A binder for this site on a bacterial STAS domain-containing protein had to accommodate a mixed surface, where the backbone of a β-strand lies among aromatic, aliphatic and charged side chains. Covering such a surface shields hydrocarbon from water, but also strips water from polar groups that then need new partners.

Target sequence: MEINTINGENYVVFQIIGNFDQHGAMYLRNVLINEYLIGETVPAEMPHVIFDFTQIDSISSSGIGLLASLQRTFNKSNKLLSLAKIPHSLQQILKVANLIGVFTIYKNIEEAVADKRPEN

Starting nanobody: QVQLQESGGGLVQAGGSLRLSCTASGRTDIPHTVGWFRQAPGKEREFVATVMTEDGSTDYADSVKGRFTISRDNAKNTVYLQMNSLKPEDTAVYYCAASRAIGAIMPEQFSYWGQGTQVTVSS

This is the structural model for those sequences.
Amino acid sequence: MEINTINGENYVVFQIIGNFDQHGAMYLRNVLINEYLIGETVPAEMPHVIFDFTQIDSISSSGIGLLASLQRTFNKSNKLLSLAKIPHSLQQILKVANLIGVFTIYKNIEEAVADKRPEN
Amino acid sequence: QVQLQESGGGLVQAGGSLRLSCTASGRTDIPHTVGWFRQAPGKEREFVATVMTEDGSTDYADSVKGRFTISRDNAKNTVYLQMNSLKPEDTAVYYCAASRAIGAIMPEQFSYWGQGTQVTVSS
């Protein structure tokens, strides 16, 4: 799995490329912990984090588990985490598992950036 | 900016029916999810039903499944909530809401809200 980082004014995009399996989940967690988090706490200055899934090939239960854990951590810190450009196959996996409502999901990056959801 | 206006609330006896309407104006192309929430006195605002603007797919709270039906008239920018087999526990202020997010069901995912319409179900 590869991760490209694109910084915007009040947001950061992590482009997820390839297979989001157990090794990919460990890699993403290590990137977030080492470069963006303070321990397991989301910093107050953390921008809106957006995961771009345009080039995802597959996702495992470990990948889904990490995303759900990150969403919970961001919610506790009143910081925004969103998913964007989810392939139809991944959308169906999330729908069947009743996980669509767990995540904030946008059609594209532009919609995610334009949406001024409340944060604290 | 999107403006939402609810109508159709009122007093109804248990077992009765009521239809709520929500008309959108302004930038009506912005929302991807439109739906209904309700808030009873002393309780938190809770999800009732949503419809996706792109494909018309719907979602319902378990407490209203089989009794309530959400529908959309794209030509009128109006979303309806048909409420059948009403119970006293359905008594609440009903809010129309809209979101840019896909499949939104949590109140914090909705940026646009109506003023609310009262529904009272007597026993």
């Amino acid at each position: 799995m590869e991760i490209n980082t694109i910084n915007g004014e009040n947001y950061v995009v992590f482009q997820i490329i390839g297979n989001f399996d157990q090794h990919g989940a460990m890699y993403l967690r290590n990137v977030l912990i080492n470069e963006y988090l303070i321990g397991e706490t989301v910093p107050a200055e953390m921008p809106h984090v957006i995961f771009d899934f345009t080039q995802i090939d597959s996702i495992s239960s470990s990948g889904i588990g990490l995303l759900a854990s990150l969403q919970r951590t961001f919610n506790k810190s009143n910081k925004l985490l969103s998913l964007a450009k989810i392939p139809h196959s991944l959308q169906q996996i999330l729908k069947v598992a009743n996980l669509i409502g767990v995540f904030t999901i946008y059609k594209n990056i532009e919609e995610a950036v334009a949406d001024k959801r409340p944060e604290n | 900016q999107v403006q939402l206006q609810e109508s159709g609330g009122g007093l109804v006896q248990a077992g009765g029916s009521l239809r709520l309407s929500c008309t959108a104006s302004g930038r009506t192309d912005i929302p991807h999810t439109v739906g209904w929430f309700r808030q009873a006195p002393g309780k938190e605002r809770e999800f009732v039903a949503t419809v996706m603007t792109e494909d018309g797919s719907t979602d319902y709270a378990d407490s209203v499944k089989g009794r309530f039906t959400i529908s959309r008239d794209n030509a009128k920018n109006t979303v309806y909530l048909q409420m059948n087999s009403l119970k006293p526990e359905d008594t609440a202020v009903y809010y129309c809401a809209a979101s840019r997010a896909i499949g939104a069901i949590m109140p914090e995912q909705f940026s646009y809200w109506g003023q609310g319409t009262q529904v009272t179900v007597s026993s």

All structures were computer-generated, and effects on binding were predicted from them rather than measured. Residues are numbered sequentially along each chain, without an antibody numbering scheme. Each variant was made from the running best, initially the starting nanobody.

## Variant 1: R100G/A101G

For the R100G/A101G variant, predicted binding was far worse than for the starting nanobody. In CDR3, Arg100 had lain against target Tyr106, Ala114 and Asp115 and formed a salt bridge with Glu111, while binder Ala101 also touched Tyr106. No reliable pose emerged. The glycines probably removed packing surface and loosened the loop.

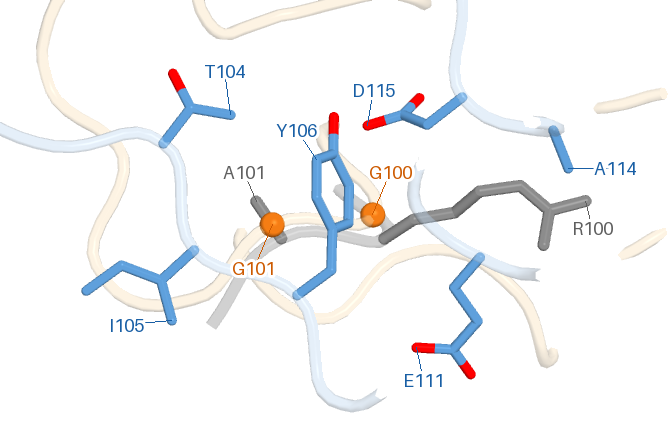
R100G/A101G near target Tyr106, Glu111 and Asp115, with old side chains gray, new ones orange and target residues blue. Dashes in these pictures mark polar contacts in a single prediction; only those that persist from model to model count as bonds in the text.

## Variant 2: Q109R/S111D

Computed scoring placed Q109R/S111D far below the running best. Further along CDR3, Gln109 had hydrogen-bonded to the target's Phe103 backbone and Thr104, and Ser111 to its Asp115. The variant could not be placed with confidence, but an aspartate facing that carboxylate would plausibly be repelled.

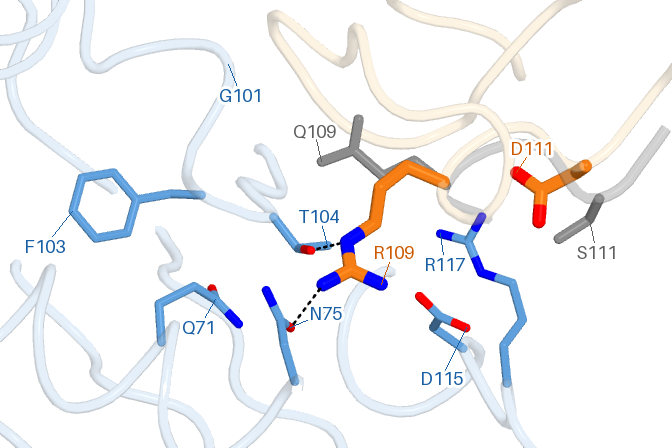
Q109R/S111D near target Phe103, Thr104 and Asp115.

## Variant 3: I102V/Q109W

Against the running best, I102V/Q109W was predicted to give a much poorer binder. Ile102 of CDR3 had bonded backbone to backbone with target Ile105 and rested against Ile105, Tyr106 and Lys107. The new pose was uncertain. Since valine can keep a backbone hydrogen bond, reduced packing or the replacement of glutamine's amide by a bulky indole seemed likelier causes.

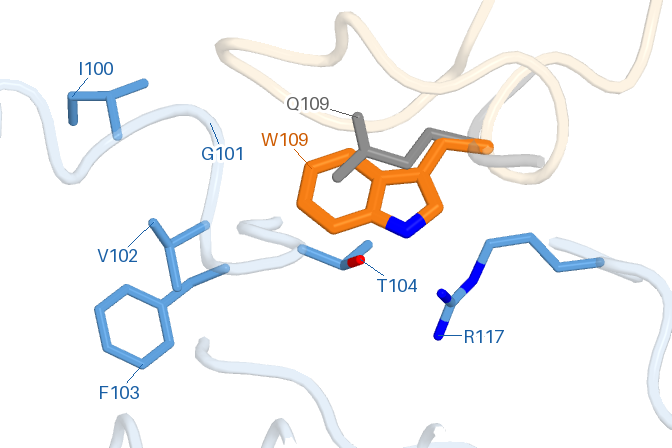
Q109W near target Phe103 and Thr104, with the variant laid onto the earlier pose.

## Variant 4: R100I/I102Y

Modelling suggested that R100I/I102Y greatly hindered recognition of the target. Both original side chains had touched target Tyr106, and no dependable arrangement was found for their replacements. A β-branched isoleucine and a large phenol may have fitted poorly there, although both offered hydrophobic surface.

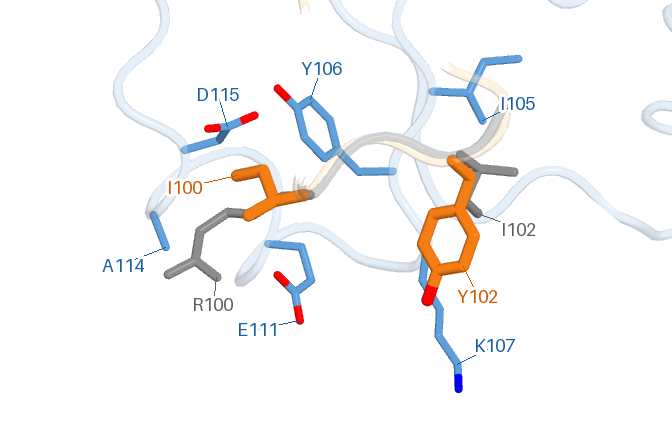
R100I/I102Y laid onto the earlier pose, near target Tyr106, Lys107 and Glu111.

## Variant 5: A101P/I102V

The A101P/I102V variant was expected to bind far worse than the running best. These edits altered the segment lying along target Ile105 and Tyr106, and left the pose unresolved. Proline restricts backbone geometry and may have disturbed the neighbouring hydrogen bond to the strand, though its effect was not separated from the valine's.

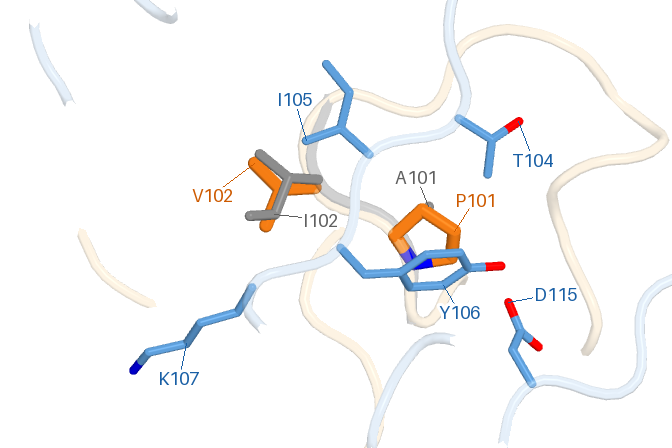
A101P/I102V laid onto the earlier pose, near target Ile105 and Tyr106.

## Variant 6: H32K/E108Q

The calculation placed H32K/E108Q about level with the running best, and the edits were not kept. His32 of CDR1 had grazed target Lys107 and Glu111, whereas lysine found no lasting partner. In CDR3, Glu108 had brushed target Arg117 and Pro118, while glutamine lay against Leu80 in a shifted pose. Binder Glu54 lost its salt bridge to target Lys107, and packing was both gained and lost elsewhere, so the changes may have cancelled.

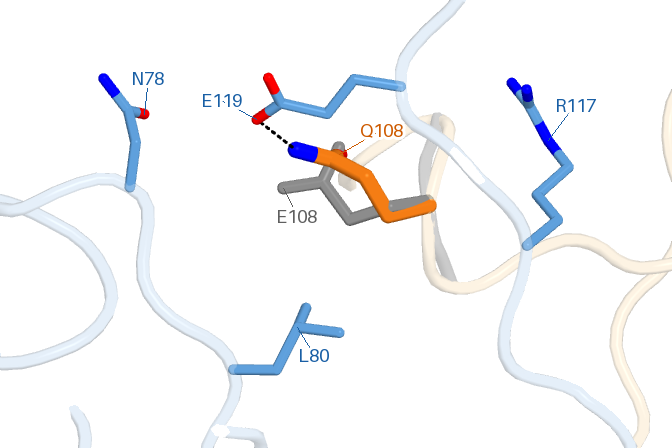
E108Q near target Leu80 and Arg117, with the old binder laid onto the new pose.

## Variant 7: R100D/Q109W

R100D/Q109W was predicted to leave the nanobody a far poorer binder. Aspartate reversed the charge that had paired with target Glu111, and tryptophan removed the amide that had bonded to target Phe103 and Thr104. With no trustworthy pose, repulsion from the target's Glu111 and Asp115 remained only a plausible contributor.

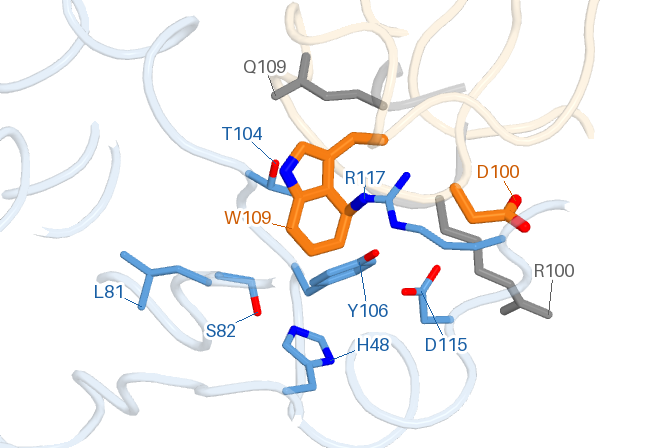
R100D/Q109W with target Thr104, Tyr106 and Asp115.

## Variant 8: S99N/I105L

The model indicated that S99N/I105L severely impaired recognition. In CDR3, Ser99 had only skimmed target Asp115, and the binder's Ile105 had sat against target Gly101. The variant adopted no convincing pose, and these modest contacts did not explain so large a loss.

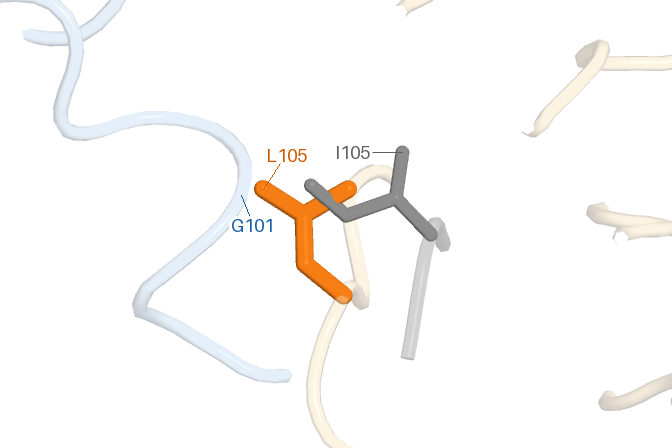
I105L beside target Gly101.

## Variant 9: R100N/I102Q

For R100N/I102Q, modelled binding was much weaker than for the running best. Amides replaced both side chains that had flanked target Tyr106, and the complex could not be modelled reliably. Polar groups are costly to bury without partners and probably suited this aromatic patch poorly.

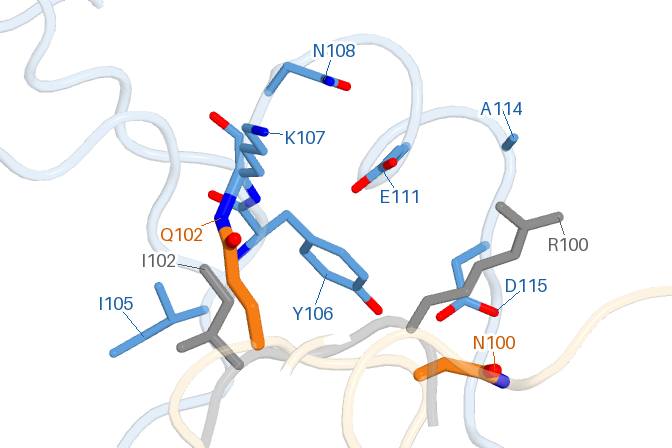
R100N/I102Q near target Tyr106, Lys107 and Glu111.

## Variant 10: S99L/A101L

The prediction put S99L/A101L far below the running best, still the starting nanobody. Two small residues, beside target Asp115 and Tyr106 respectively, had become leucines, and no clear binding mode remained. The loop may have lacked room for the added bulk.

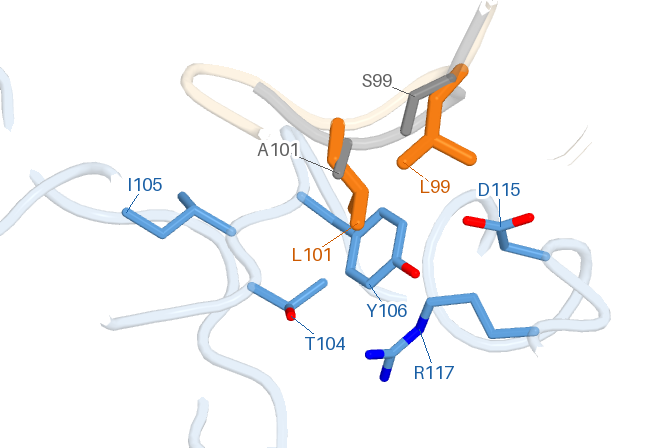
S99L/A101L laid onto the earlier pose, near target Tyr106 and Asp115.

## Variant 11: H32N/G103F

H32N/G103F was predicted to make a better binder, and became the running best. Gly103 of CDR3 had made no persistent contact, whereas phenylalanine lay against target Gln91, Lys95 and Ile100, in the helical part of the site. Asn32 turned a marginal contact with target Lys107 into a hydrogen bond. Binder Gln109 also exchanged its bond to target Thr104 for one to the Gly101 backbone.

The ring probably buried useful surface, since even lysine and glutamine offer methylene groups for packing, but the gain could not be assigned to either edit alone.

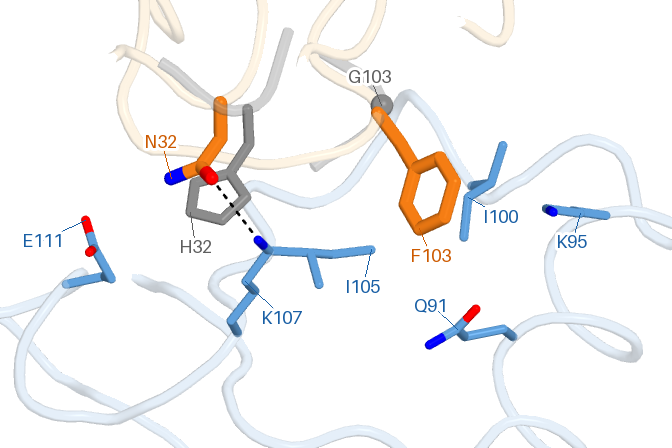
H32N/G103F with target Gln91, Lys95, Ile100 and Lys107.

## Variant 12: P31I/R100L

Modelling suggested that P31I/R100L enhanced recognition further, and both edits were carried forward. Leu100 gave up arginine's salt bridge but packed against target Tyr106, Glu111, Ala114 and Asp115, while binder Asn32 gained a hydrogen bond to Glu111. A good nonpolar fit may therefore have mattered more than charge at position 100, with asparagine supplying the carboxylate's polar partner. Position 31 in CDR1 had no stable target contact before or after, although removing proline could have helped indirectly.

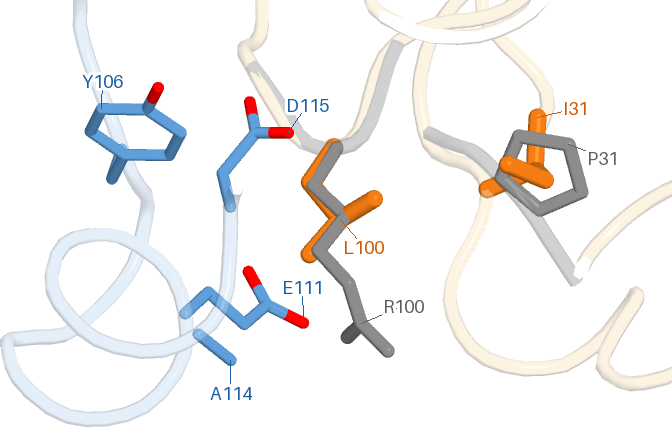
P31I/R100L with target Tyr106, Glu111, Ala114 and Asp115.

## Variant 13: I102V/F103V

For I102V/F103V, predicted binding was far worse than for the new running best. Val102 kept the backbone bond and the same packing partners. Val103 touched target Ile100 and Ile105 but no longer reached Gln91 or Lys95, and binder Gln109 switched a hydrogen bond from target Gly101 back to Thr104. The contacts pointed toward loss of the ring, although every variant containing I102V had fared badly.

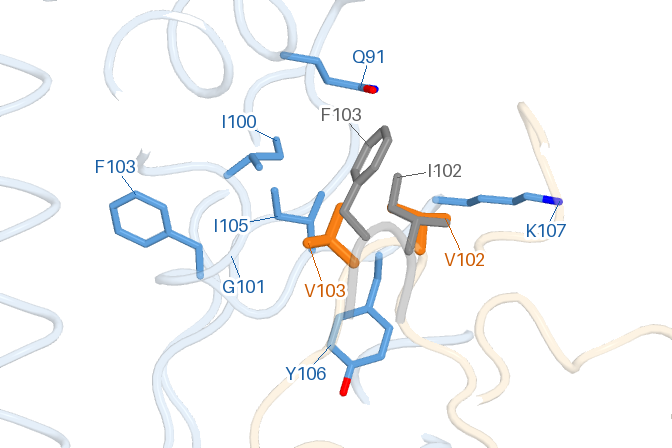
I102V/F103V near target Gln91, Ile100 and Ile105.

## Variant 14: I30M/N32I

Computed scoring placed I30M/N32I below the running best. In CDR1, Met30 gained packing against target Ala114, where isoleucine had only grazed Glu111. Ile32, however, could not keep asparagine's hydrogen bonds to target Lys107 and Glu111, and binder Gln109 lost its bond to target Gly101. Extra packing, here and in CDR3, apparently did not repay these polar losses.

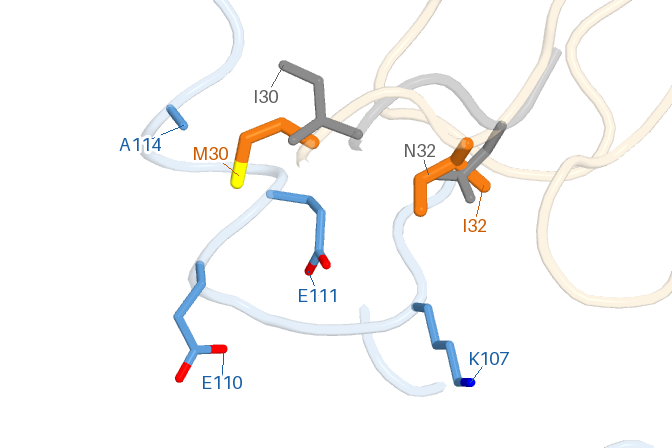
I30M/N32I near target Lys107, Glu111 and Ala114.

## Variant 15: N32D/L100K

Against the running best, N32D/L100K was predicted to give a much poorer binder. Asp32 formed a salt bridge with target Lys107 but sat close to the like-charged Glu111, whereas the neutral amide had bonded to both. Lys100 bonded to the target's Ala114 backbone and touched Asp115, but lost leucine's packing against Tyr106 and Glu111. Repulsion and lost packing probably outweighed the new interactions.

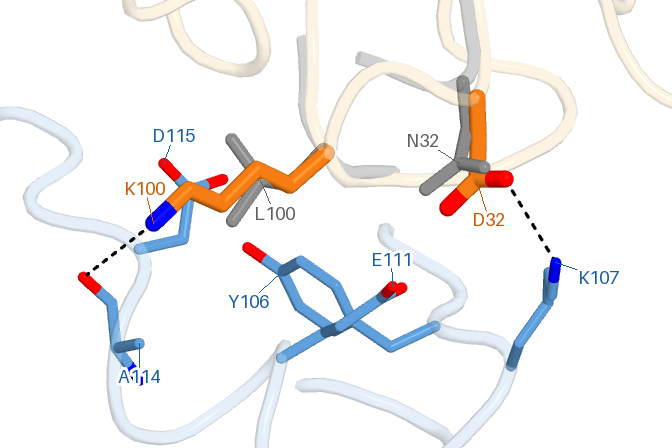
N32D/L100K with target Tyr106, Lys107, Glu111 and Ala114.

## Variant 16: L100M/S111D

The model indicated that L100M/S111D strongly hindered recognition. Methionine retained leucine's packing partners except for target Tyr106. At binder position 111, a hydroxyl bonded to target Asp115 gave way to a carboxylate close to that same acid. Either the missing aromatic contact or the repulsion could have accounted for the decline.

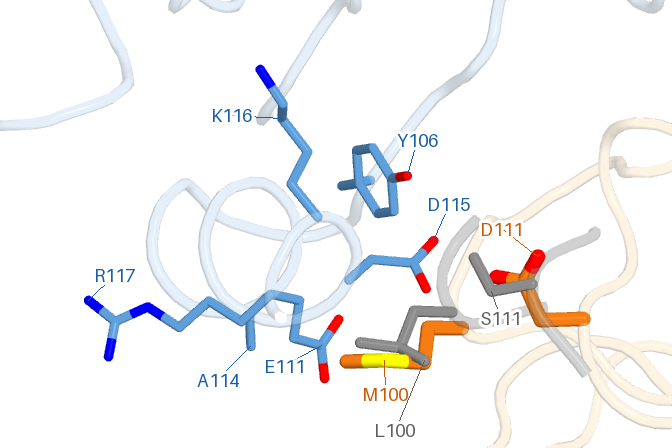
L100M/S111D near target Tyr106 and Asp115.

## Variant 17: L100V/Q109W

The L100V/Q109W variant was expected to bind far worse than the running best, and yielded no credible pose. Valine may have been too short to span the patch around target Tyr106. Tryptophan, as in the earlier variants containing it, probably could not reproduce glutamine's hydrogen bonds, here to the backbone of target Gly101 and Phe103.

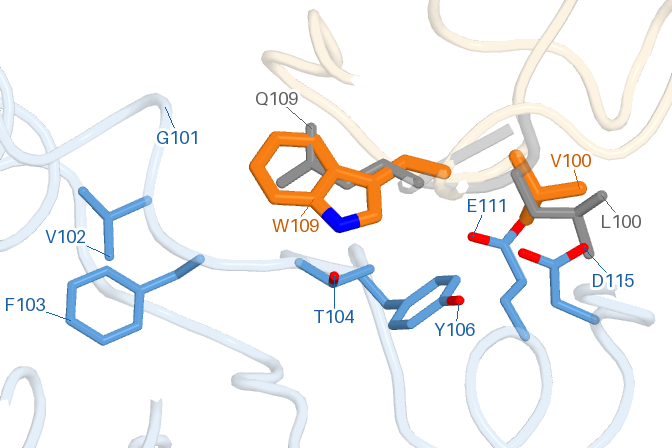
L100V/Q109W with target Gly101, Phe103 and Tyr106.

## The resulting design

The best design overall was variant 12, which carried P31I/H32N/R100L/G103F. Its interface was modelled with confidence, and it was predicted to bind far better than the starting nanobody.

Final sequence: QVQLQESGGGLVQAGGSLRLSCTASGRTDIINTVGWFRQAPGKEREFVATVMTEDGSTDYADSVKGRFTISRDNAKNTVYLQMNSLKPEDTAVYYCAASLAIFAIMPEQFSYWGQGTQVTVSS

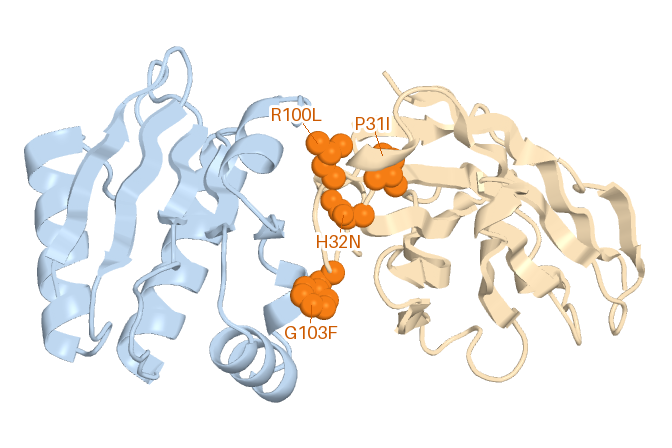
The whole final complex, with the target pale blue, the binder pale orange and side chains that differ from the start as orange spheres.

For this target, the predictions favored an interface carried by a nonpolar stretch of CDR3: leucine at 100 against target Tyr106 and Ala114, a small alanine at 101, isoleucine at 102 with its backbone paired to the target strand, and an aromatic ring at 103 reaching target Gln91, Lys95 and Ile100. Binder Ile105 added contact with target Gly101. Around this core they favored neutral hydrogen-bonding side chains: Asn32 between target Lys107 and Glu111, Gln109 against the target backbone, and Ser111 beside target Asp115.

They disfavored acids facing the target's Glu111 or Asp115, bulky replacements for Gln109, and glycine, proline or ill-fitting side chains within binder positions 99 to 102. Because every edit was made alongside another, these preferences for single positions remain inferences.